# Substitutions in a nanobody against a Methylobacterium acyltransferase

The target is an acyltransferase from Methylobacterium, possibly a single domain of it.

Target sequence: MTNSDDSQAPAEPALAAPRRLPRPGRPLWIYYPALLARRGNRVEGRGWAAAWLRLTTFFFGPSADNVVRVGRNFRTRGLAIVVSGAGNRVEIGDDVAFSGNIELRGFNLTVTIGDRCDAKKTRILASDANVRIGDDCLIAAGVHIRTSDMHAITDRVSGDRINPASDVVVGNAVWLAGEAALLKGARLPDGCVVGFRSVVTHSFDEPDSVLAGAPARVVRRGVAWTR

Starting nanobody, numbered sequentially rather than by an antibody scheme: QVQLQESGGGLVQPGGSLRLSCAASGDVSSIDWMGWYRQSPGKQRELVATITSDGETDHVYSVKGRFTISRENAKNAWYLQMNSLKPEDTGVYYCHAITDDNGRSWGQGTQVTVSS

The predicted pose of the binder on its target:
Amino acid sequence: MTNSDDSQAPAEPALAAPRRLPRPGRPLWIYYPALLARRGNRVEGRGWAAAWLRLTTFFFGPSADNVVRVGRNFRTRGLAIVVSGAGNRVEIGDDVAFSGNIELRGFNLTVTIGDRCDAKKTRILASDANVRIGDDCLIAAGVHIRTSDMHAITDRVSGDRINPASDVVVGNAVWLAGEAALLKGARLPDGCVVGFRSVVTHSFDEPDSVLAGAPARVVRRGVAWTR
Amino acid sequence: QVQLQESGGGLVQPGGSLRLSCAASGDVSSIDWMGWYRQSPGKQRELVATITSDGETDHVYSVKGRFTISRENAKNAWYLQMNSLKPEDTGVYYCHAITDDNGRSWGQGTQVTVSS
């Protein structure tokens, strides 16, 4: 039995955060910790958790009006939050344990994590679309959540982009097993379980289901899970 | 204190162009960041494009390649060049300044209407 979840000090922010070397005359090309907040970029919250997040949350120099809000009793073994763009929000509810990375790139985006969630070594990338995670979710190590493929795929004839960013939505009481991936447009209703290394690429509408595979499909209905 | 006044809005057909201007007065040298926002009918005000005092720009995805934010230091003015306009670009456009001491100013807005 490893006790690594509770025994580690918060990760060294310089190693966990994206960095660019400073350039002469261009200080805005680096990421600044929230403690050095400018242009309305900030961490909101009380207690030691918010204080720690001000050291491990970074805003790209040109950014403005990005807000990270953390609720009561937040716990982590290391969370790096990196935000570029403007008007973005990360909202973390009460009684959350979250370790890993959250990255937002764009304008007016929101990443929300509901109350009583527990996530380990989880990576969230919200680029040009939102992530919403409901209450009471369990997210095992190695899960990736991405709203974007980051590069365009275009129809050769029309020139239209065919893979735009799209929201990822996770309902309440969802269990994401280790190394599962939620890709752009994934939607998981309440009570679902996503199997180990499964890849969710689209919307599902039936609650209380087990999803597995790459691409994931419903493999069992009418389930319940417990911590 | 910084005062901002937008101009350049109007009625234009789809595919047309407009150039919005934001004239600044007061303590203009303190402006560290300028953003153009728009408010479409029935929607919340949203950020469209940004420019820093160093000239670094960014644009929301829906307007990239069509809109360009720029600055003219000699006139204390900022611009939003809007090309290839679509009906969904209709709304009131506002400029917003953030100063180096985190002071904030808004203009009163200029109406842009794109309709056939």

All structures and binding effects described here are computed predictions, not measurements.

## Glu56Phe + His59Gly

Problem: How do these two CDR2 substitutions compare with the starting design, the initial reference?

Solution: The candidate scores above it and becomes the reference. Binder Glu56 forms a salt bridge with target Arg26 and a hydrogen bond with Trp29; Phe56 instead rests against target Pro62, in a shifted pose. Position 59 only grazes target Phe107 either way. An aromatic face plausibly suits the nonpolar proline ring, though neither substitution is tested alone.

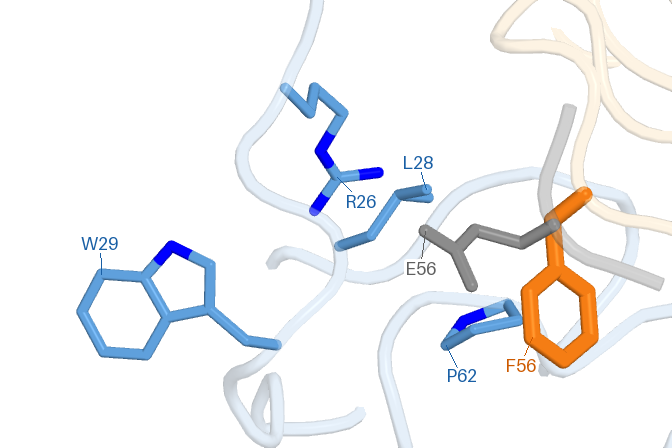
Glu56Phe, with the old side chain gray, the new one orange, and target Arg26, Leu28, Trp29 and Pro62 blue. Each close-up shows one of several predicted models, with close polar atoms joined by dashes; the text goes by what most predictions agree on, which may be fewer bonds.

## Thr50Asp + Ser53Arg

Problem: What happens when CDR2 gains two charged residues?

Solution: The pair is expected to hurt. Position 50 stays marginal to target Ala86 and Phe107, while Arg53 loses serine's faint contact with target Arg39. As the pose moves, binder Trp33 leaves target Arg39 and binder Asp54 leaves target Leu28. A carboxylate may be unwelcome beside the nonpolar patch.

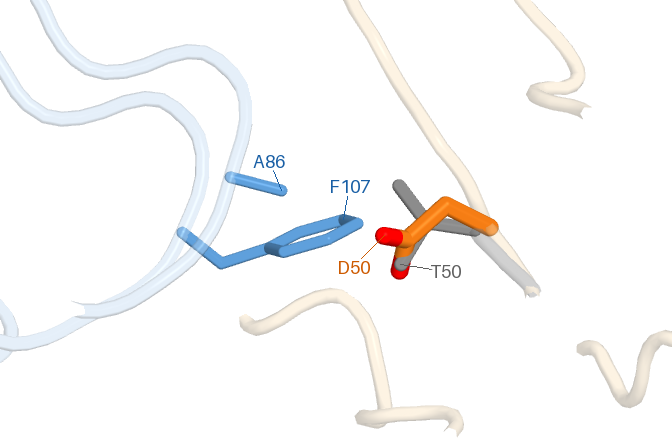
Thr50Asp near target Ala86 and Phe107, with the old binder overlaid on the new pose.

## Asp32Glu + Phe56Glu + Gly59His

Problem: How does a longer acid in CDR1 fare with the original residues at 56 and 59?

Solution: It scores far below the reference. No reliable pose emerges, so the contacts of binder Asp32 with target Arg39 and binder Phe56 with target Pro62 cannot be followed. The candidate amounts to the starting design plus Asp32Glu, suggesting that the longer acid fits poorly in that background.

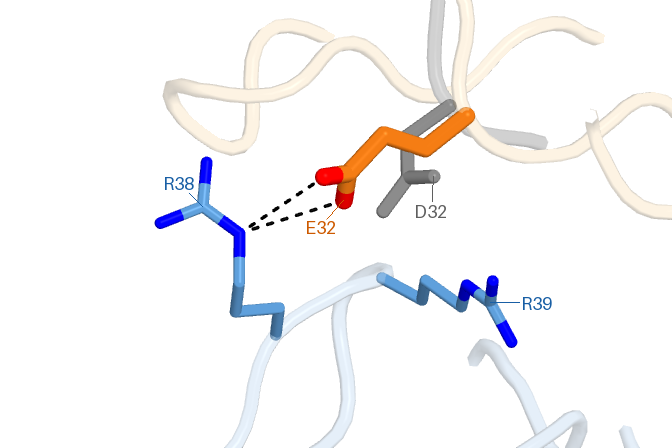
Asp32Glu beside target Arg38 and Arg39.

## Asp54Tyr + Asn102Phe

Problem: What do aromatic rings do at these CDR2 and CDR3 positions?

Solution: They are predicted to impair binding greatly. In the reference, binder Asp54 touches target Leu28 and pairs with Arg39, while binder Asn102 hydrogen-bonds to the target backbone at Arg39 and Gly40. The candidate cannot be placed confidently, perhaps because the rings cannot reproduce those polar links.

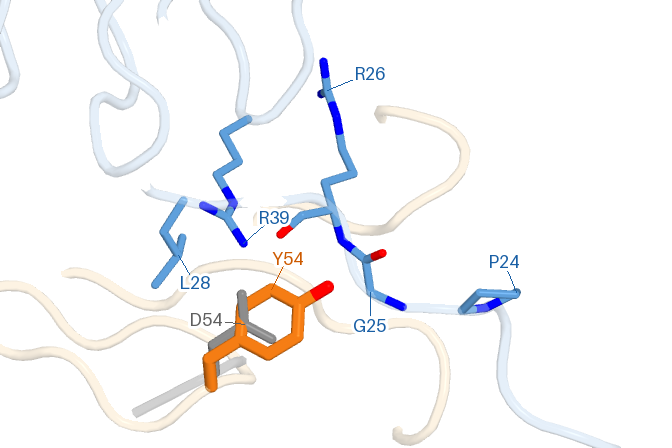
Asp54Tyr overlaid on the earlier pose, near target Arg26, Leu28 and Arg39.

## Asp32Tyr + Trp33Phe

Problem: What follows when CDR1 trades an acid for a ring and shrinks its tryptophan?

Solution: The candidate is far inferior by the score, and its pose is uncertain. Tyr32 lacks the charge that pairs Asp32 with target Arg39, and Phe33 offers less surface than the indole lying against target Arg39 and Ala64. Either loss could be responsible.

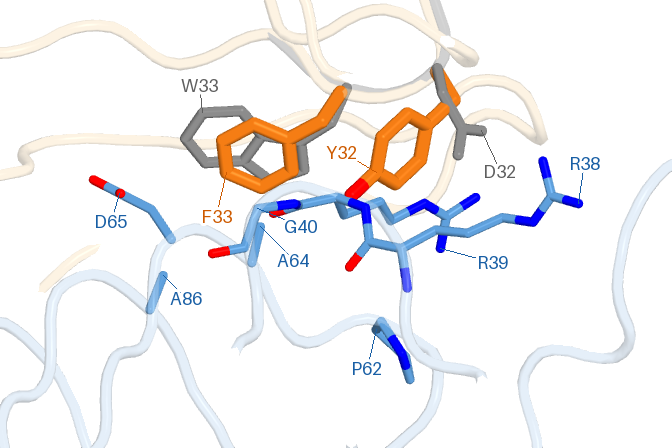
Asp32Tyr + Trp33Phe overlaid on the earlier pose, near target Arg38, Arg39, Pro62 and Ala64.

## Ser29Thr + Asn102Leu

Problem: Does an extra methyl in CDR1, with leucine in CDR3, help or hurt?

Solution: It is expected to hurt badly. Leu102 leans on target Arg38, but its side chain cannot replace asparagine's hydrogen bonds to the backbone of target Arg39 and Gly40. Thr29 loses only a glancing contact with target Arg20, so the missing bonds seem the likelier cause, although the pose also moves.

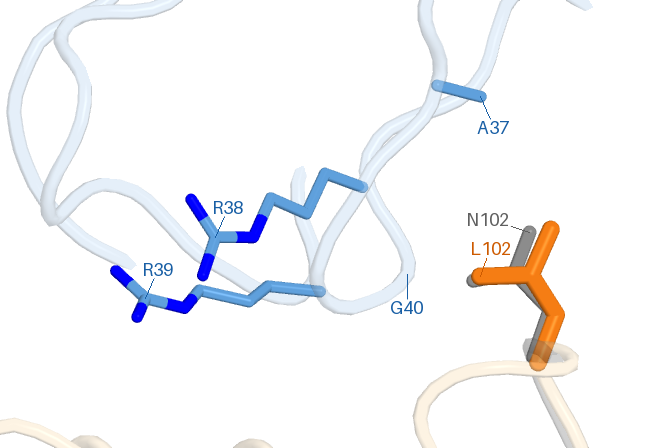
Asn102Leu near target Arg38, Arg39 and Gly40, with the old binder overlaid on the new pose.

## Asp54Val + Asp100Ser

Problem: What is the effect of neutralizing one aspartate each in CDR2 and CDR3?

Solution: The candidate scores far below the reference. Binder Asp54 and Asp100 form salt bridges with target Arg39 and Arg23, respectively, whereas neither replacement keeps a stable contact in the altered pose. Removing two acids probably weakens the match to this arginine-rich surface.

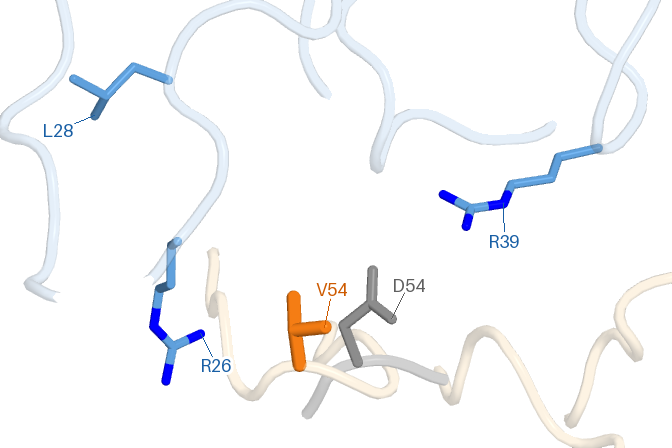
Asp54Val beside target Arg26, Leu28 and Arg39.

## Gly59Ile + Asn102Glu

Problem: How does a branched residue in CDR2 combine with an acid in CDR3?

Solution: The pair is predicted to improve binding, and both substitutions enter the reference. Glu102 keeps a hydrogen bond to the backbone of target Arg39, loses the one to Gly40, and adds packing and a salt bridge with Arg38. In the adjusted pose, binder Asp32 also pairs with target Arg38, and binder Trp33 bonds to the backbone of target Pro62. Ile59 still only skims target Phe107, making the added charge the more plausible explanation.

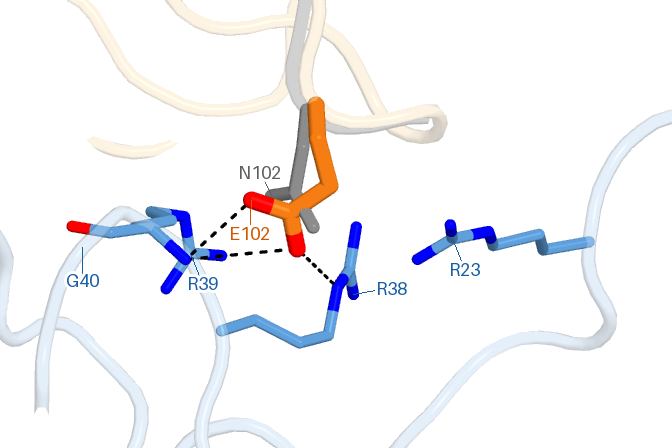
Asn102Glu near target Arg23, Arg38, Arg39 and Gly40, with the old binder overlaid on the new pose.

## Asp32Gly + Ile59Leu + Asp100Leu

Problem: What comes of placing a glycine and two leucines across the three loops?

Solution: The result is much inferior by the score. Gly32 gives up salt bridges with target Arg38 and Arg39, and position 100 loses its backbone hydrogen bond to target Arg38. Position 59 remains peripheral, so the loss of the acids probably matters most.

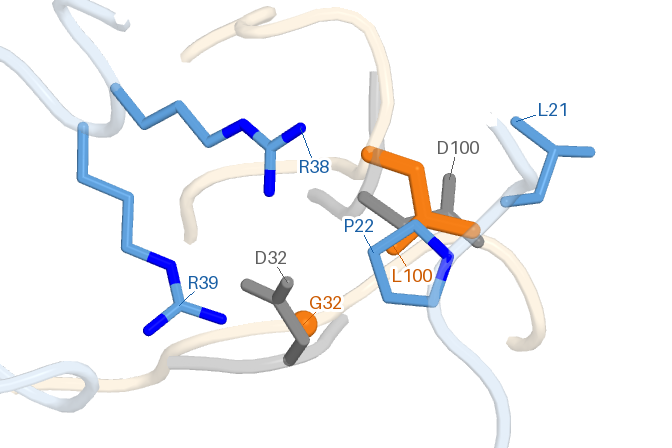
Asp32Gly + Asp100Leu beside target Leu21, Pro22, Arg38 and Arg39.

## Thr50Ser + Phe56Trp + Ile59Ala

Problem: How does CDR2 respond to a larger ring and two smaller side chains?

Solution: Binding is predicted to be strongly impaired. Binder Phe56 now lies against target Trp29, Phe60 and Pro62, and Trp56 keeps only the latter two. Ser50, lacking threonine's methyl, hardly reaches target Phe107. The looser packing apparently outweighs a new salt bridge between binder Lys64 and target Asp128.

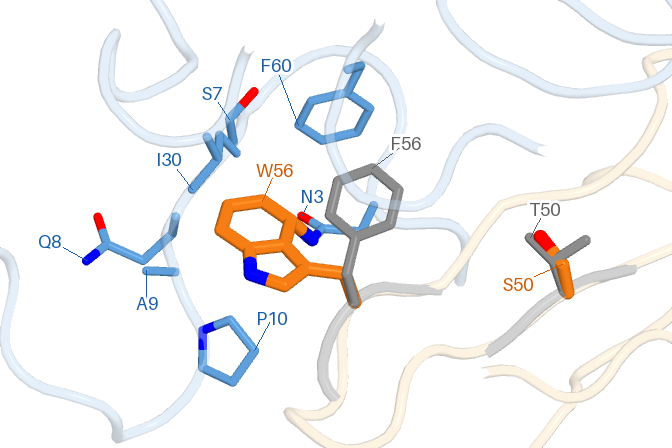
Thr50Ser + Phe56Trp with target Pro10, Ile30 and Phe60 among the residues drawn, and the old binder overlaid on the new pose.

## Phe56Trp + Arg104Lys

Problem: What if tryptophan at 56 instead accompanies a charge-preserving swap in CDR3?

Solution: This scores far below the reference. Trp56 retains only target Pro62 of phenylalanine's partners. Binder Arg104 bonds to the backbone of target Arg39 and pairs with Asp65; Lys104 does neither and sits near the like charge of target Arg42. Arginine's broad, hydrogen-bonding head may matter beyond its charge.

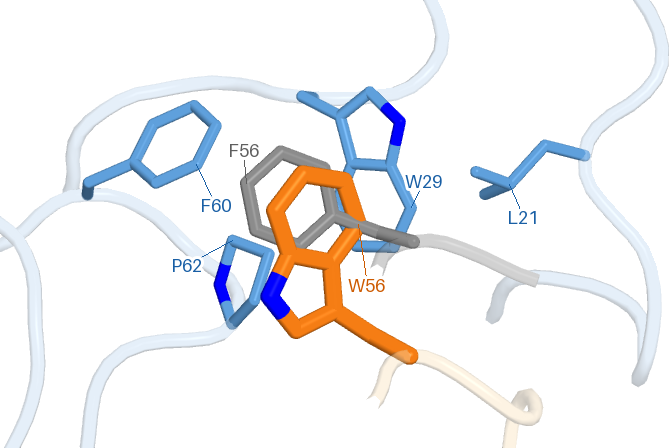
Phe56Trp beside target Leu21, Trp29, Phe60 and Pro62.

## Phe56Ile + Glu102Gly

Problem: How do an aliphatic residue at 56 and glycine at 102 perform?

Solution: They are expected to hurt considerably. Ile56 reaches target Pro62 but not Trp29 or Phe60. Gly102 loses the salt bridge to target Arg38 and the bond to Arg39's backbone, and binder Asp32 also loses its pairing with target Arg38. Lost aromatic packing and lost charge pairing may both contribute.

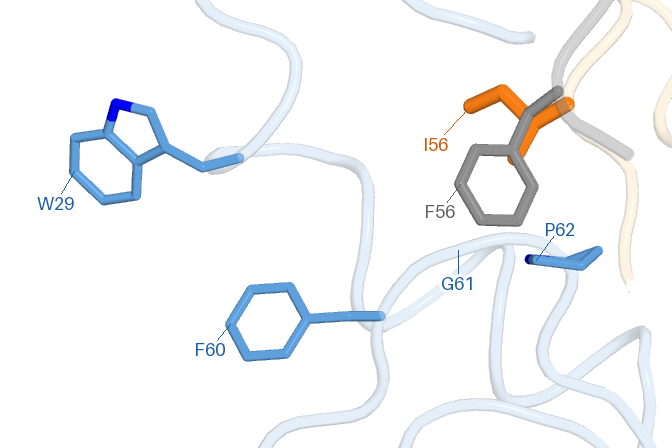
Phe56Ile beside target Trp29, Phe60, Gly61 and Pro62.

## Asp32Glu + Asp100Asn + Gly103Glu

Problem: What happens when one acid is lengthened, another neutralized and a third added?

Solution: The candidate is superior by the score and becomes the reference. Glu32 keeps the salt bridge to target Arg39, gives up Arg38, and reaches target Leu28, as does binder Thr52. Asn100 loses the backbone hydrogen bond to target Arg38, and Glu103 makes no lasting contact.

The added packing may help, but the contacts do not clearly explain the gain. Asp32Glu fares badly in the starting background, so its effect seems to depend on the surrounding sequence.

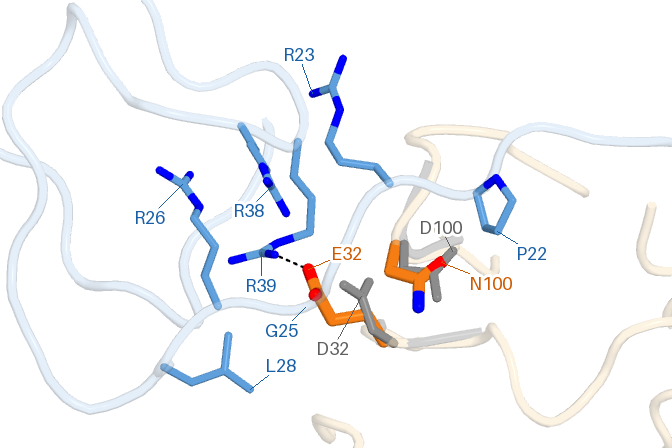
Asp32Glu + Asp100Asn beside target Arg23, Leu28, Arg38 and Arg39.

## Trp33Ala + Asp54Met

Problem: What do alanine in CDR1 and methionine in CDR2 do to the design?

Solution: They are predicted to impair binding severely, leaving no dependable pose. Alanine cannot match Trp33's packing against target Arg39 and Ala64 or its hydrogen bond to the backbone of Pro62. Methionine might cover target Leu28 as Asp54 does, but is a poor replacement for its hydrogen bond to target Trp29.

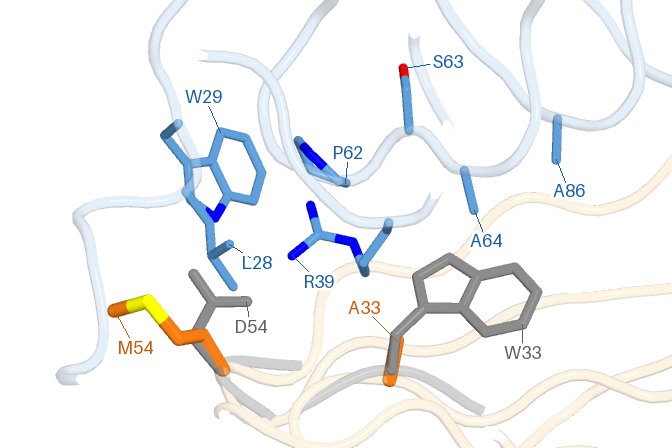
Trp33Ala + Asp54Met overlaid on the earlier pose, near target Leu28, Trp29, Arg39, Pro62 and Ala64.

## Glu32Leu + Phe56Leu + Ile59Leu

Problem: How does leucine fare at all three positions?

Solution: The candidate is far inferior by the score. Leu32 loses the packing against target Leu28 and the salt bridge to Arg39. Leu56 holds target Trp29 and Pro62 but misses Phe60, while Leu59 stays marginal. The pose also shifts, parting binder Tyr61 from target Ala165 and breaking binder Glu102's salt bridge, now with target Arg23. Hydrophobicity alone appears insufficient here.

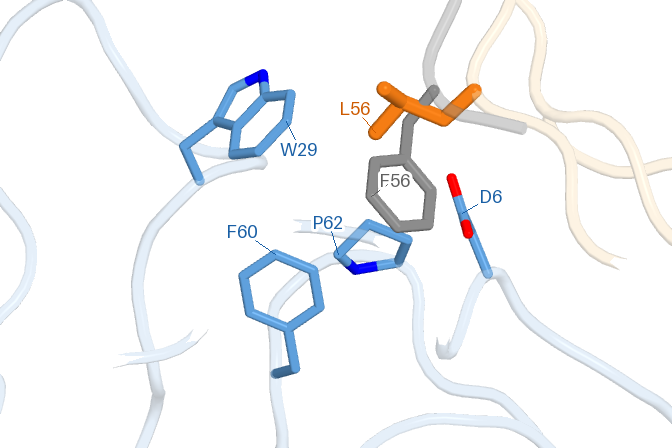
Phe56Leu beside target Asp6, Trp29, Phe60 and Pro62.

## Thr50Asp + Glu102Tyr

Problem: What if CDR2 gains an acid while CDR3 exchanges one for tyrosine?

Solution: The change is expected to hurt greatly, and the complex cannot be modelled with confidence. Asp50 puts a charge where threonine meets target Phe107, echoing the earlier unfavorable candidate with this substitution. Tyr102 cannot form glutamate's salt bridge with target Arg23. Either could account for the drop.

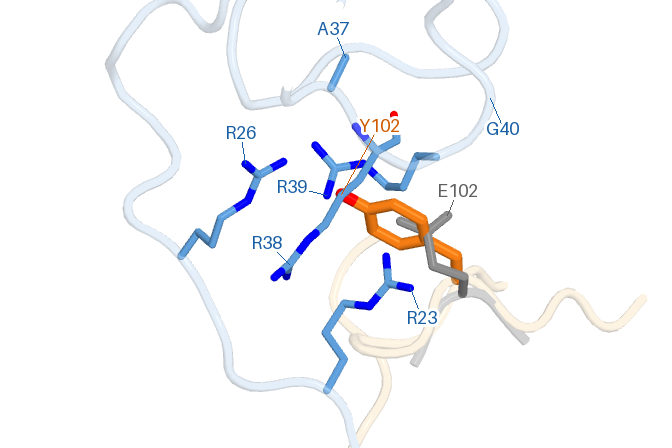
Glu102Tyr overlaid on the earlier pose, near target Arg23, Arg38 and Arg39.

## Glu32Ile + Asn100Gly

Problem: How does isoleucine in CDR1 combine with glycine in CDR3?

Solution: The pair scores far below the reference, with no trustworthy pose. Binder Asn100 only brushes target Pro22, Arg23 and Arg38, so removing Glu32's charge from beside target Arg39 is the likelier cause, though glycine could also loosen CDR3.

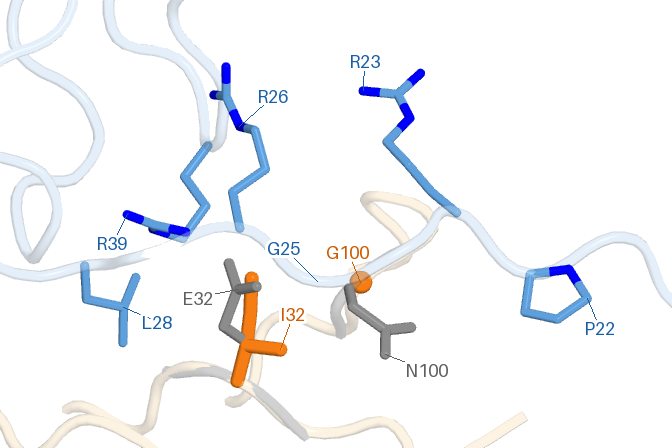
Glu32Ile + Asn100Gly overlaid on the earlier pose, near target Pro22, Arg23, Leu28 and Arg39.

## The resulting design

The best design carries Asp32Glu + Glu56Phe + His59Ile + Asp100Asn + Asn102Glu + Gly103Glu. It scores far above the start, and its interface is predicted with confidence.

Final sequence: QVQLQESGGGLVQPGGSLRLSCAASGDVSSIEWMGWYRQSPGKQRELVATITSDGFTDIVYSVKGRFTISRENAKNAWYLQMNSLKPEDTGVYYCHAITNDEERSWGQGTQVTVSS

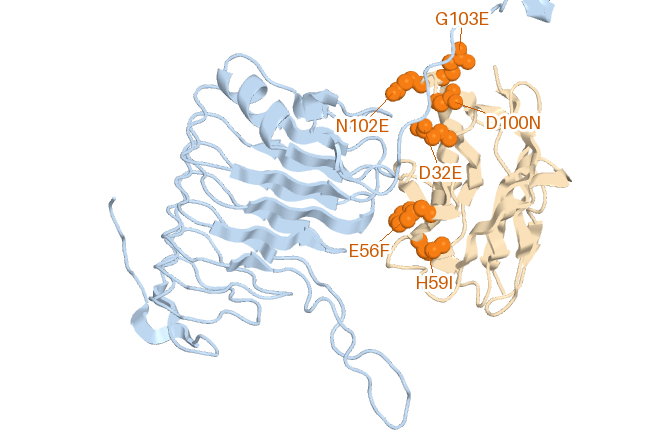
The whole final complex, with the target pale blue, the binder pale orange and side chains that differ from the start as orange spheres.

## What this target wants from a binder

The predictions favor acids facing the target's arginines: binder Glu32 at target Arg39 and binder Glu102 at target Arg23 and Arg38. They also favor particular rings, with binder Trp33 against target Arg39 and Ala64, and binder Phe56 against target Trp29, Phe60 and Pro62. Binder Asp54 hydrogen-bonds to target Trp29, and binder Arg104 pairs with target Asp65.

Binder Leu47, Thr50, Asp58 and Val60 surround target Phe107, while binder Tyr61 lies against target Asp128, Pro164 and Ala165; of these, only position 50 is varied. Binder positions 59, 100 and 103 end up with little direct contact.

The predictions argue against uncharged residues at 32, nonpolar or aromatic residues at 54 and 102, smaller side chains at 33, tryptophan or aliphatic residues at 56, aspartate or serine at 50, and lysine at 104. Because the substitutions come in groups, each of these preferences remains an inference.